The target was an RNA polymerase sigma factor from Alphaproteobacteria.

Target sequence: MSLFEERFRRCQNRLMGYAVVLSRDREMARDLVHDCVARALDAPALPGSEQAFRAWLFTTLRNLWIDRVRGDRHRAALAESLVVISAQASVPVSLESALVNAFAVRQAFERLAHDHRDVLALVDISGFSYEETAQVLDIPAGTVMSRVSRARQAQAALLSEETGRPQAKKEENKRR

Starting minibinder sequence: MTEEQIEKLLYYLEKYSPSMKERYDSFSDEEKENFKKGPMLYYYVAFIAGEQGNDELLDYVLSL

Here is the predicted structure of the unmutated complex.
């Protein structure tokens, strides 16, 4: 068994955990991990250090997941249009436009939620540094910092709405 | 998430990841509230279920 195979087996369980967090679907998570394994077996060279190897695996799995989400959004948009048309033979144009607009708003909301999930899953769950997270997400580290802050603020805002408590945002922003 | 779901997820966190429970115990009161009542408790238990191959736990988190 090669050192690569041994390193991959040590990361495989964490990779599956990450896939479950991203997909929230047992079979998709398994498919993502299998596709990631196939990519690693076909790669002509993989990073030598264990940290870089782990970042490569998580990056690869995340990119596979993004491709699937993009495909699902396209199919969902098409399927929703076909269902509306076939369900009502004389749907007014204004109603059809409203349904298309509602679908687009829902798709934008789902993308925003996925971005927050990515950043929190890497930083808060998997324990990646901001620099490691920046490499996985292919964004500047400063963007990771601001995105983590916004994700945590969105979480706090949801809690304030559910509990009726005001959020003490200014106090949390002090730097020291 | 309901309070019942939160309580059950906290039970599973302690049962299957004592080290994360220790880290959670070190959080400030505000951090604990955000972790517990935000999405992070759910995602961490889901991560544990996948990582450990715990099919019963995975069935539970995916049912939510």
């Amino acid at each position: 068994m090669s050192l690569f195979e041994e390193r991959f087996r040590r990361c495989q369980n964490r990779l599956m955990g990450y896939a479950v967090v991203l997909s929230r679907d047992r079979e998709m998570a398994r498919d993502l991990v299998h596709d990631c394994v196939a990519r690693a077996l076909d790669a002509p060279a993989l990073p030598g250090s264990e940290q870089a190897f782990r970042a490569w695996l998580f990056t690869t799995l995340r990119n596979l997941w993004i491709d699937r989400v993009r495909g699902d959004r396209h199919r969902a948009a098409l399927a929703e249009s076909l269902v509306v048309i076939s369900a009502q033979a004389s749907v007014p144009v204004s109603l059809e436009s409203a349904l298309v607009n509602a679908f687009a708003v829902r798709q934008a909301f789902e993308r925003l939620a996925h971005d927050h999930r990515d950043v929190l899953a890497l930083v808060d769950i998997s324990g990646f540094s901001y620099e490691e997270t920046a490499q996985v997400l292919d964004i500047p580290a400063g963007t990771v910092m601001s995105r983590v802050s916004r994700a945590r603020q969105a979480q706090a805002a949801l809690l304030s709405e559910e509990t009726g408590r005001p959020q003490a945002k200014k106090e949390e922003n002090k730097r020291r | 998430m309901t309070e019942e779901q939160i309580e059950k997820l906290l039970y599973y966190l302690e049962k299957y990841s004592p080290s994360m429970k220790e880290r959670y115990d070190s959080f400030s009161d505000e951090e604990k509230e955000n972790f517990k009542k935000g999405p992070m408790l759910y995602y961490y238990v889901a991560f544990i279920a996948g990582e450990q191959g715990n099919d019963e736990l995975l069935d539970y988190v995916l049912s939510l």

All structures and effects were computed rather than measured, with each effect obtained by comparing predicted interfaces.

The first variant, L58F in binder helix 5, was predicted to bind worse than the starting design. Leucine had rested against target V20 and R26, whereas the phenylalanine variant could not be placed reliably on the target. The larger, rigid ring may have fitted this site poorly.

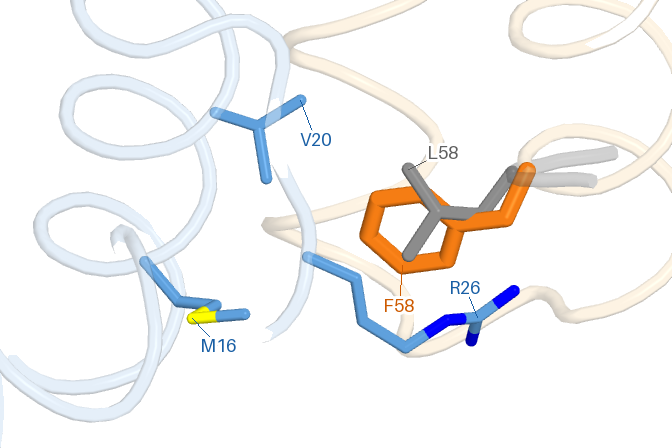
L58F is shown with the old side chain in gray, the new one in orange and target M16, V20 and R26 in blue. Only one of the repeated predictions is pictured each time, with dashes for its possible hydrogen bonds; the text goes by what most predictions agree on, which may be fewer bonds.

L62R, one turn further along, decreased predicted affinity. L62 had lain against target R24 and R26, and no dependable binding mode emerged after the edit. Repulsion between the new arginine and those two positive side chains was a plausible cause.

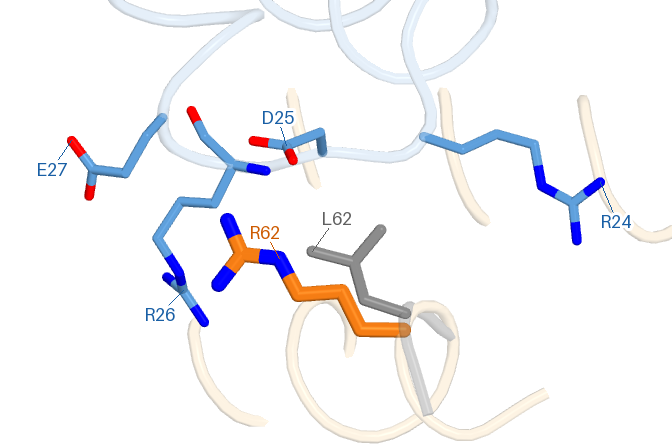
L62R is shown with target R24, D25, R26 and E27.

In helix 4, Y42M was predicted to be deleterious. The tyrosine had only grazed target R24, yet the variant's position on the target became uncertain. So marginal a contact did not explain the result.

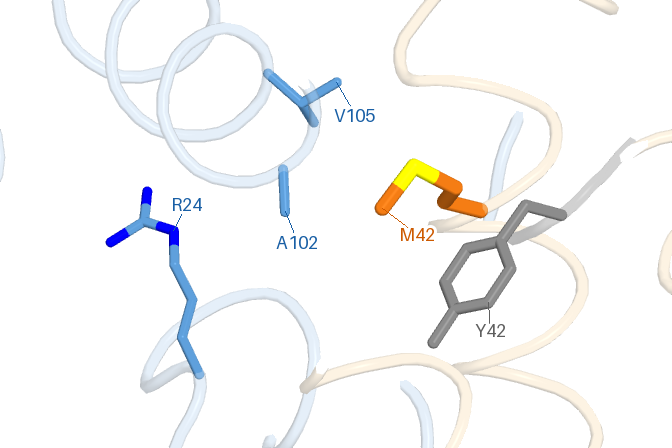
Y42M is shown with target R24, A102 and V105.

The predicted effect of E51D, also in helix 4, was negative. Glutamate had contacted target N13 and R14, while aspartate gave no trustworthy complex. Because the charge was preserved, shorter reach or aspartate's lower helix propensity may have been responsible.

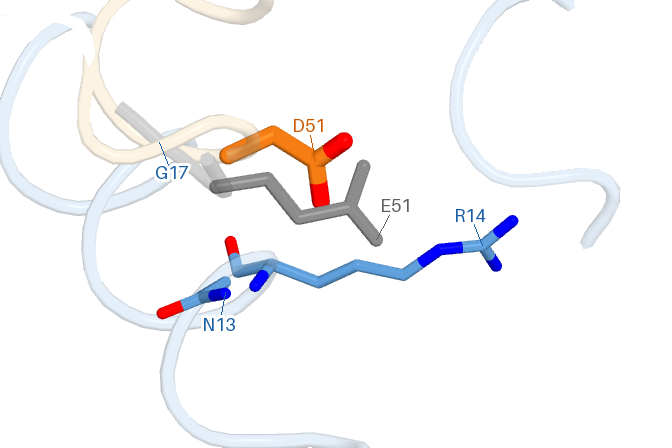
E51D is shown with target N13, R14 and G17.

L58D lowered predicted affinity and left the binding mode unresolved. Although an acid could in principle pair with target R26, the edit removed the nonpolar surface that had met V20 and R26, which probably mattered more.

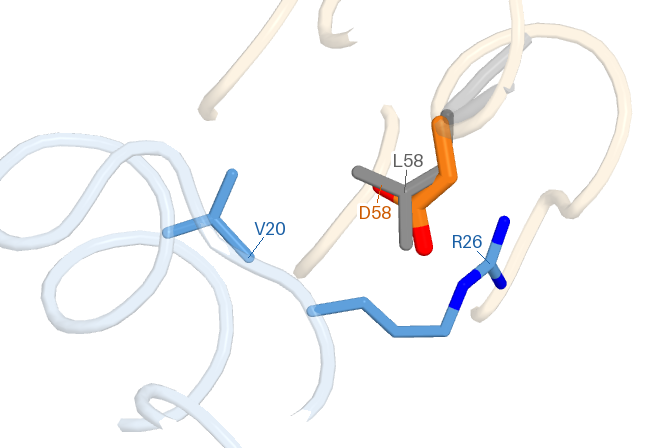
L58D is shown with target V20 and R26.

P39G, in the loop before helix 4, was predicted to be neutral. Proline had touched target Q155, but glycine made no consistent contact, and binder N34 lost its contact with target L159. These interactions appeared dispensable, and the edit was not adopted.

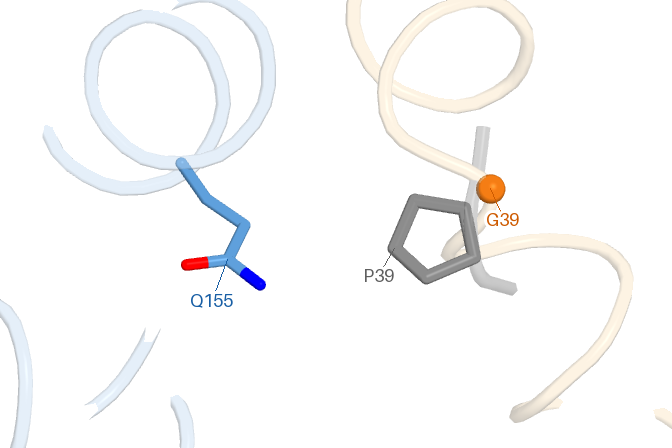
P39G is shown with target Q155.

L62F left predicted affinity essentially unchanged. The ring retained leucine's contacts with target R24 and R26 and extended to V20 and D25, while binder M40 reached target Q155. The broader contact brought no evident advantage, so leucine stayed.

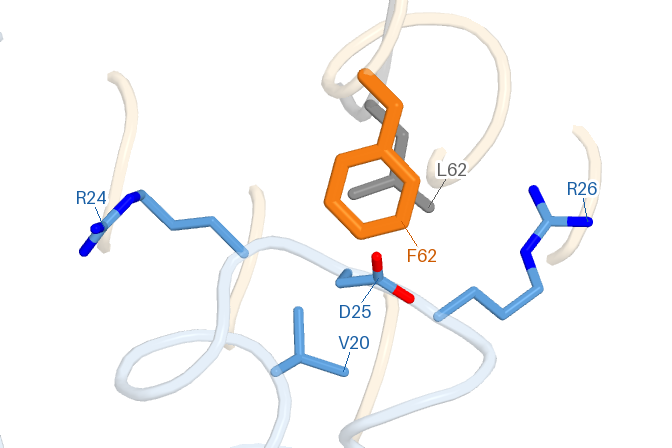
L62F is shown with target V20, R24, D25 and R26.

The L58E variant was predicted to bind worse, and its placement was unreliable. Glutamate's extra length over aspartate did not compensate for removing leucine from target V20 and R26. With L58F and L58D, this suggested a need for both aliphatic character and suitable shape.

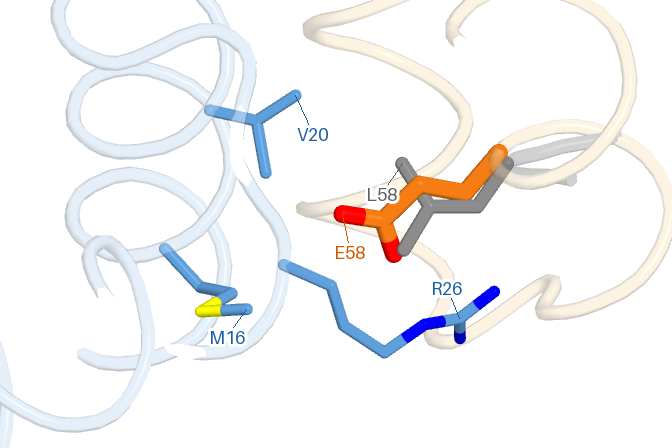
L58E is shown with target M16, V20 and R26.

Y44E/D59P, spanning helices 4 and 5, had a negative predicted effect. Y44 had contacted target I125 and D59 had formed a salt bridge with target R26, but the variant yielded no credible complex. Placing charge beside a nonpolar residue, removing the bridge or distorting helix 5 with proline could each have contributed. The starting sequence remained the working design.

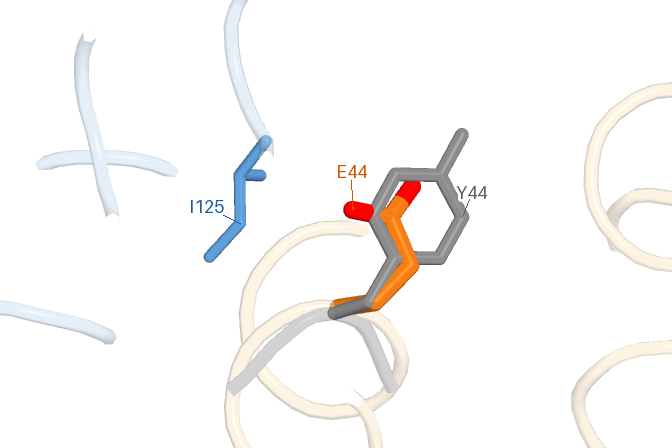
Y44E is shown with target I125.

K37R/P39G, in helix 3 and the following loop, greatly increased predicted affinity and became the working design. R37 lay against target L159 as lysine had, and G39 only brushed Q155. Nearby, binder G38 gained a backbone hydrogen bond to target Q155, and binder M40 met target F109. Since P39G alone had been neutral, arginine appeared necessary, acting either by itself or together with a more flexible loop.

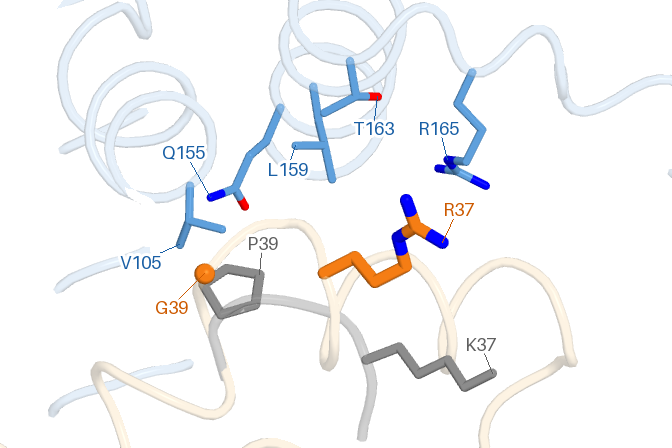
K37R/P39G is shown with target V105, Q155, L159 and R165.

On this background, Y42L was predicted to be strongly deleterious. Y42 had by now settled against target R24, and with leucine the complex could not be modelled with confidence. Together with Y42M, this suggested a role for the aromatic ring, which can stack against arginine, or for its hydroxyl.

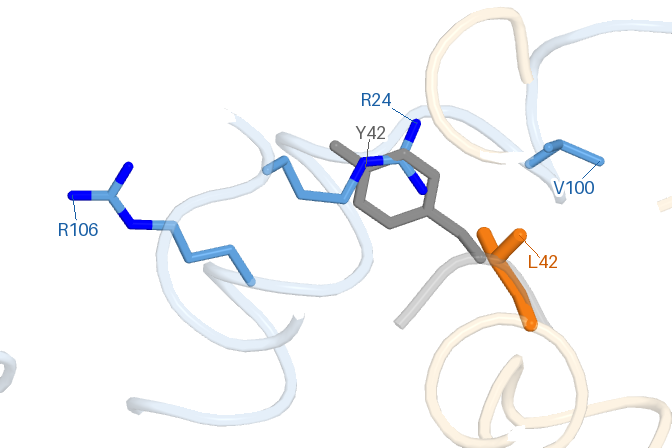
Y42L is shown with target R24, V100 and R106.

Predicted affinity fell sharply with N34Q in helix 3. Asparagine had sat against target A156, whereas glutamine only skimmed R152 and Q153. The longer polar side chain apparently could not occupy the same spot beside the small alanine.

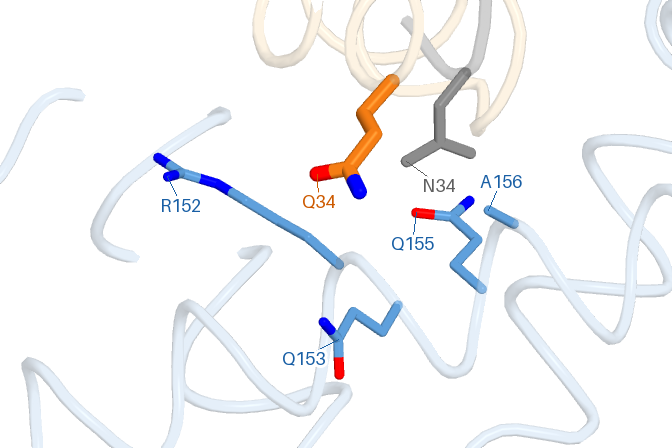
N34Q is shown with target R152, Q153, Q155 and A156.

L62I was predicted to bind far worse. Isoleucine still touched target R24 and R26 and added D25, but the binder shifted. Its G38 lost the hydrogen bond to target Q155, and its Y43 separated from target F109. Branching close to the backbone may have altered how helix 5 sat, disturbing distant contacts.

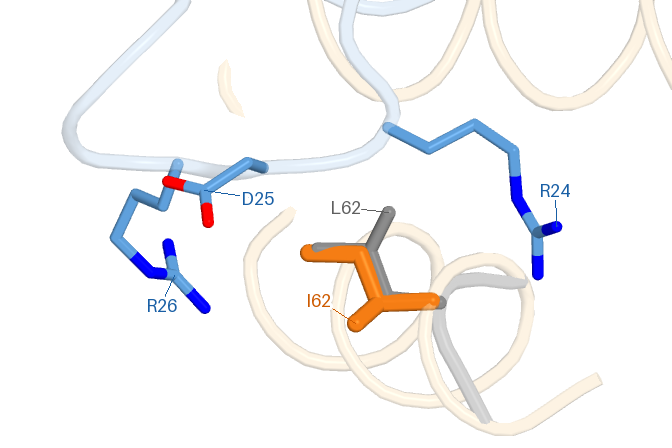
L62I is shown with target R24, D25 and R26.

A46L, in helix 4, was predicted to be beneficial and was carried forward. Alanine had scarcely reached target V20, whereas leucine packed against it, probably burying more nonpolar surface. Binder Y43 also gained contact with target R106. The improvement came even though binder N34, L58 and L62 lost contact with target A156, V20 and R26, respectively.

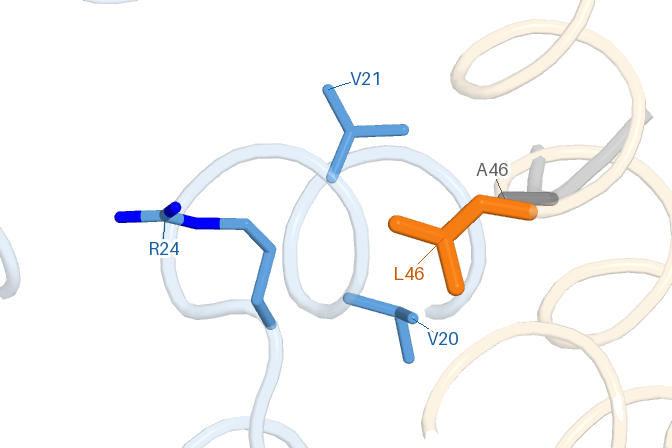
A46L is shown with target V20, V21 and R24.

M1W/Y43Q, at the N terminus and in helix 4, decreased predicted affinity. W1 kept methionine's contact with target V105 and added R106. Q43 still met target F109 and I125 but lacked tyrosine's contacts with R24 and R106 and its hydrogen bond to E110. Binder M40 also exchanged target F109 for L120. Loss of the tyrosine seemed the likelier cause, although the edits were not tested separately.

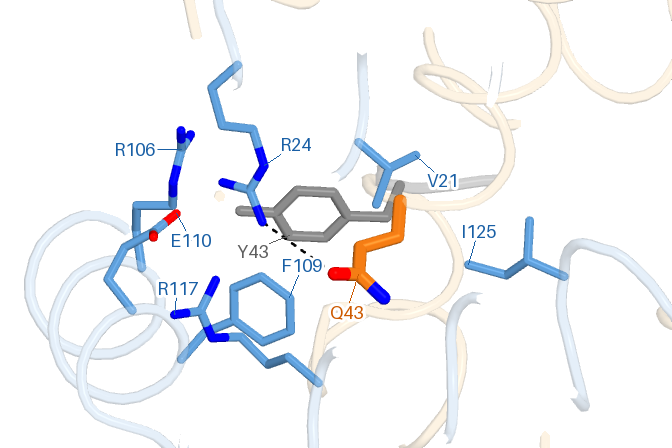
Y43Q is shown with target R24, R106, F109, E110 and I125.

For M40L/L58V, in helices 4 and 5, the predicted effect was strongly negative. L40 retained target F109 and I125 but no longer reached Q155, while V58 touched target R26 as leucine had. Binder L46 additionally met target V21. Losing methionine's flexible reach or introducing valine, a poorer helix former, could have been costly, but neither edit could be singled out.

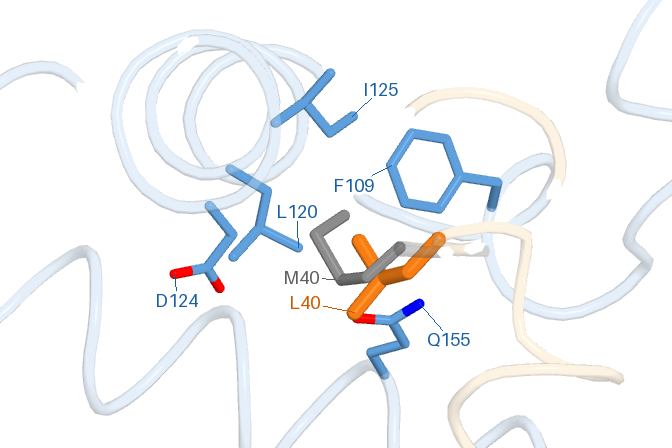
M40L is shown with target F109, I125 and Q155.

N34I increased predicted affinity and entered the working design. Asparagine had by this stage made only glancing contact with target A156 and L159, whereas isoleucine rested on A156. Binder G38 gained a hydrogen bond between its backbone and that of target F109, and binder Y43 packed against target E110. The contrast with N34Q suggested that a nonpolar side chain better suited the alanine's methyl group.

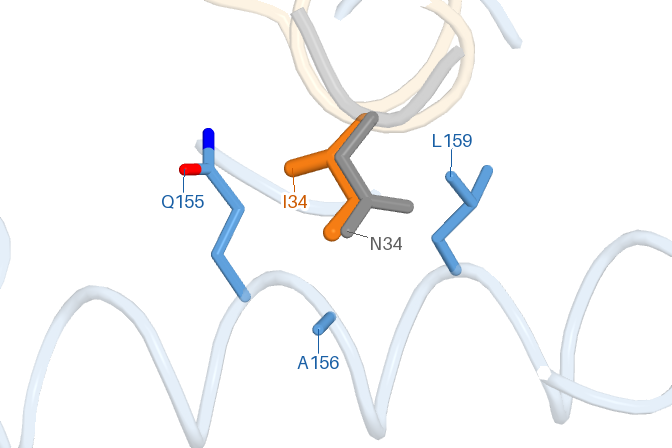
N34I is shown with target Q155, A156 and L159.

M1L/G38L, at the N terminus and the end of helix 3, was predicted to bind much worse. The backbone hydrogen bond from binder position 1 moved from target A102 to N101, and its packing moved from V105 to A102. L38 kept the bond to target Q155 and lay against Q155, A156 and L159, but lost the backbone bond to F109. Binder Y43 also disengaged from target E110. A side chain at position 38 may have prevented close backbone approach, though M1L could have contributed.

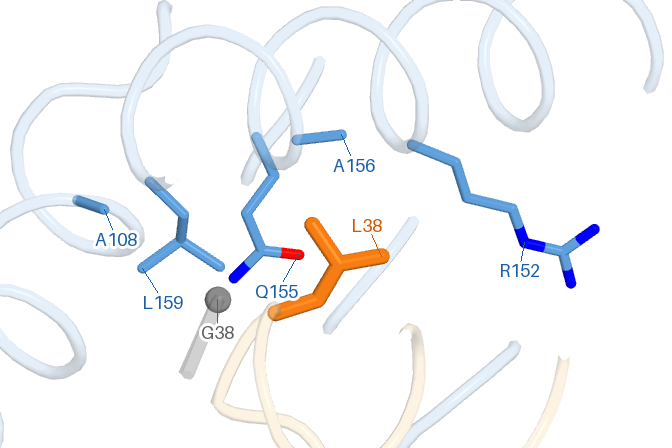
G38L is shown with target A108, Q155, A156 and L159.

The best design overall carried N34I/K37R/P39G/A46L. It was predicted to bind far better than the starting design, and its interface was modelled with confidence.

Final sequence: MTEEQIEKLLYYLEKYSPSMKERYDSFSDEEKEIFKRGGMLYYYVLFIAGEQGNDELLDYVLSL

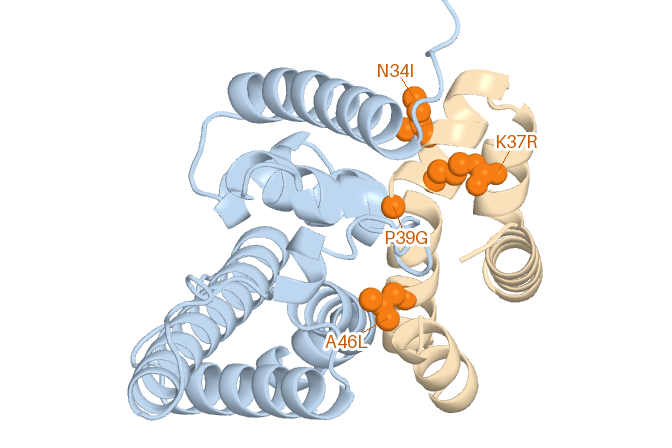
The final complex is shown with the target in pale blue, the binder in pale orange and side chains differing from the start as orange spheres.

Taken together, the predictions favored a nonpolar and aromatic face on binder helix 4. M40, Y43, Y44 and F47 gathered around target I125, with M40 and Y43 also covering F109 and F47 reaching Y18 and V21. Leucine suited position 46 against target V20. Tyrosine was preferred at position 42, finally beside target R106, and probably at 43, where it hydrogen-bonded to E110. In helix 3 and the adjoining loop, the favored combination was isoleucine at 34 against target A156, arginine at 37 against L159, and glycines at 38 and 39, whose backbones bonded to those of target F109 and V105.

At the basic edge of the site, the best model placed binder E51 against target N13 and R14, paired binder D55 and D59 with target R26, and set leucines 58 and 62 against target R26 and R24. The predictions disfavored acids or phenylalanine at binder position 58, arginine or isoleucine at 62, aspartate at 51, glutamine at 34 and methionine or leucine at 42. Bulk at 38 and replacement of M40, Y43, Y44 or D59 also appeared unfavorable, although that evidence came only from paired edits.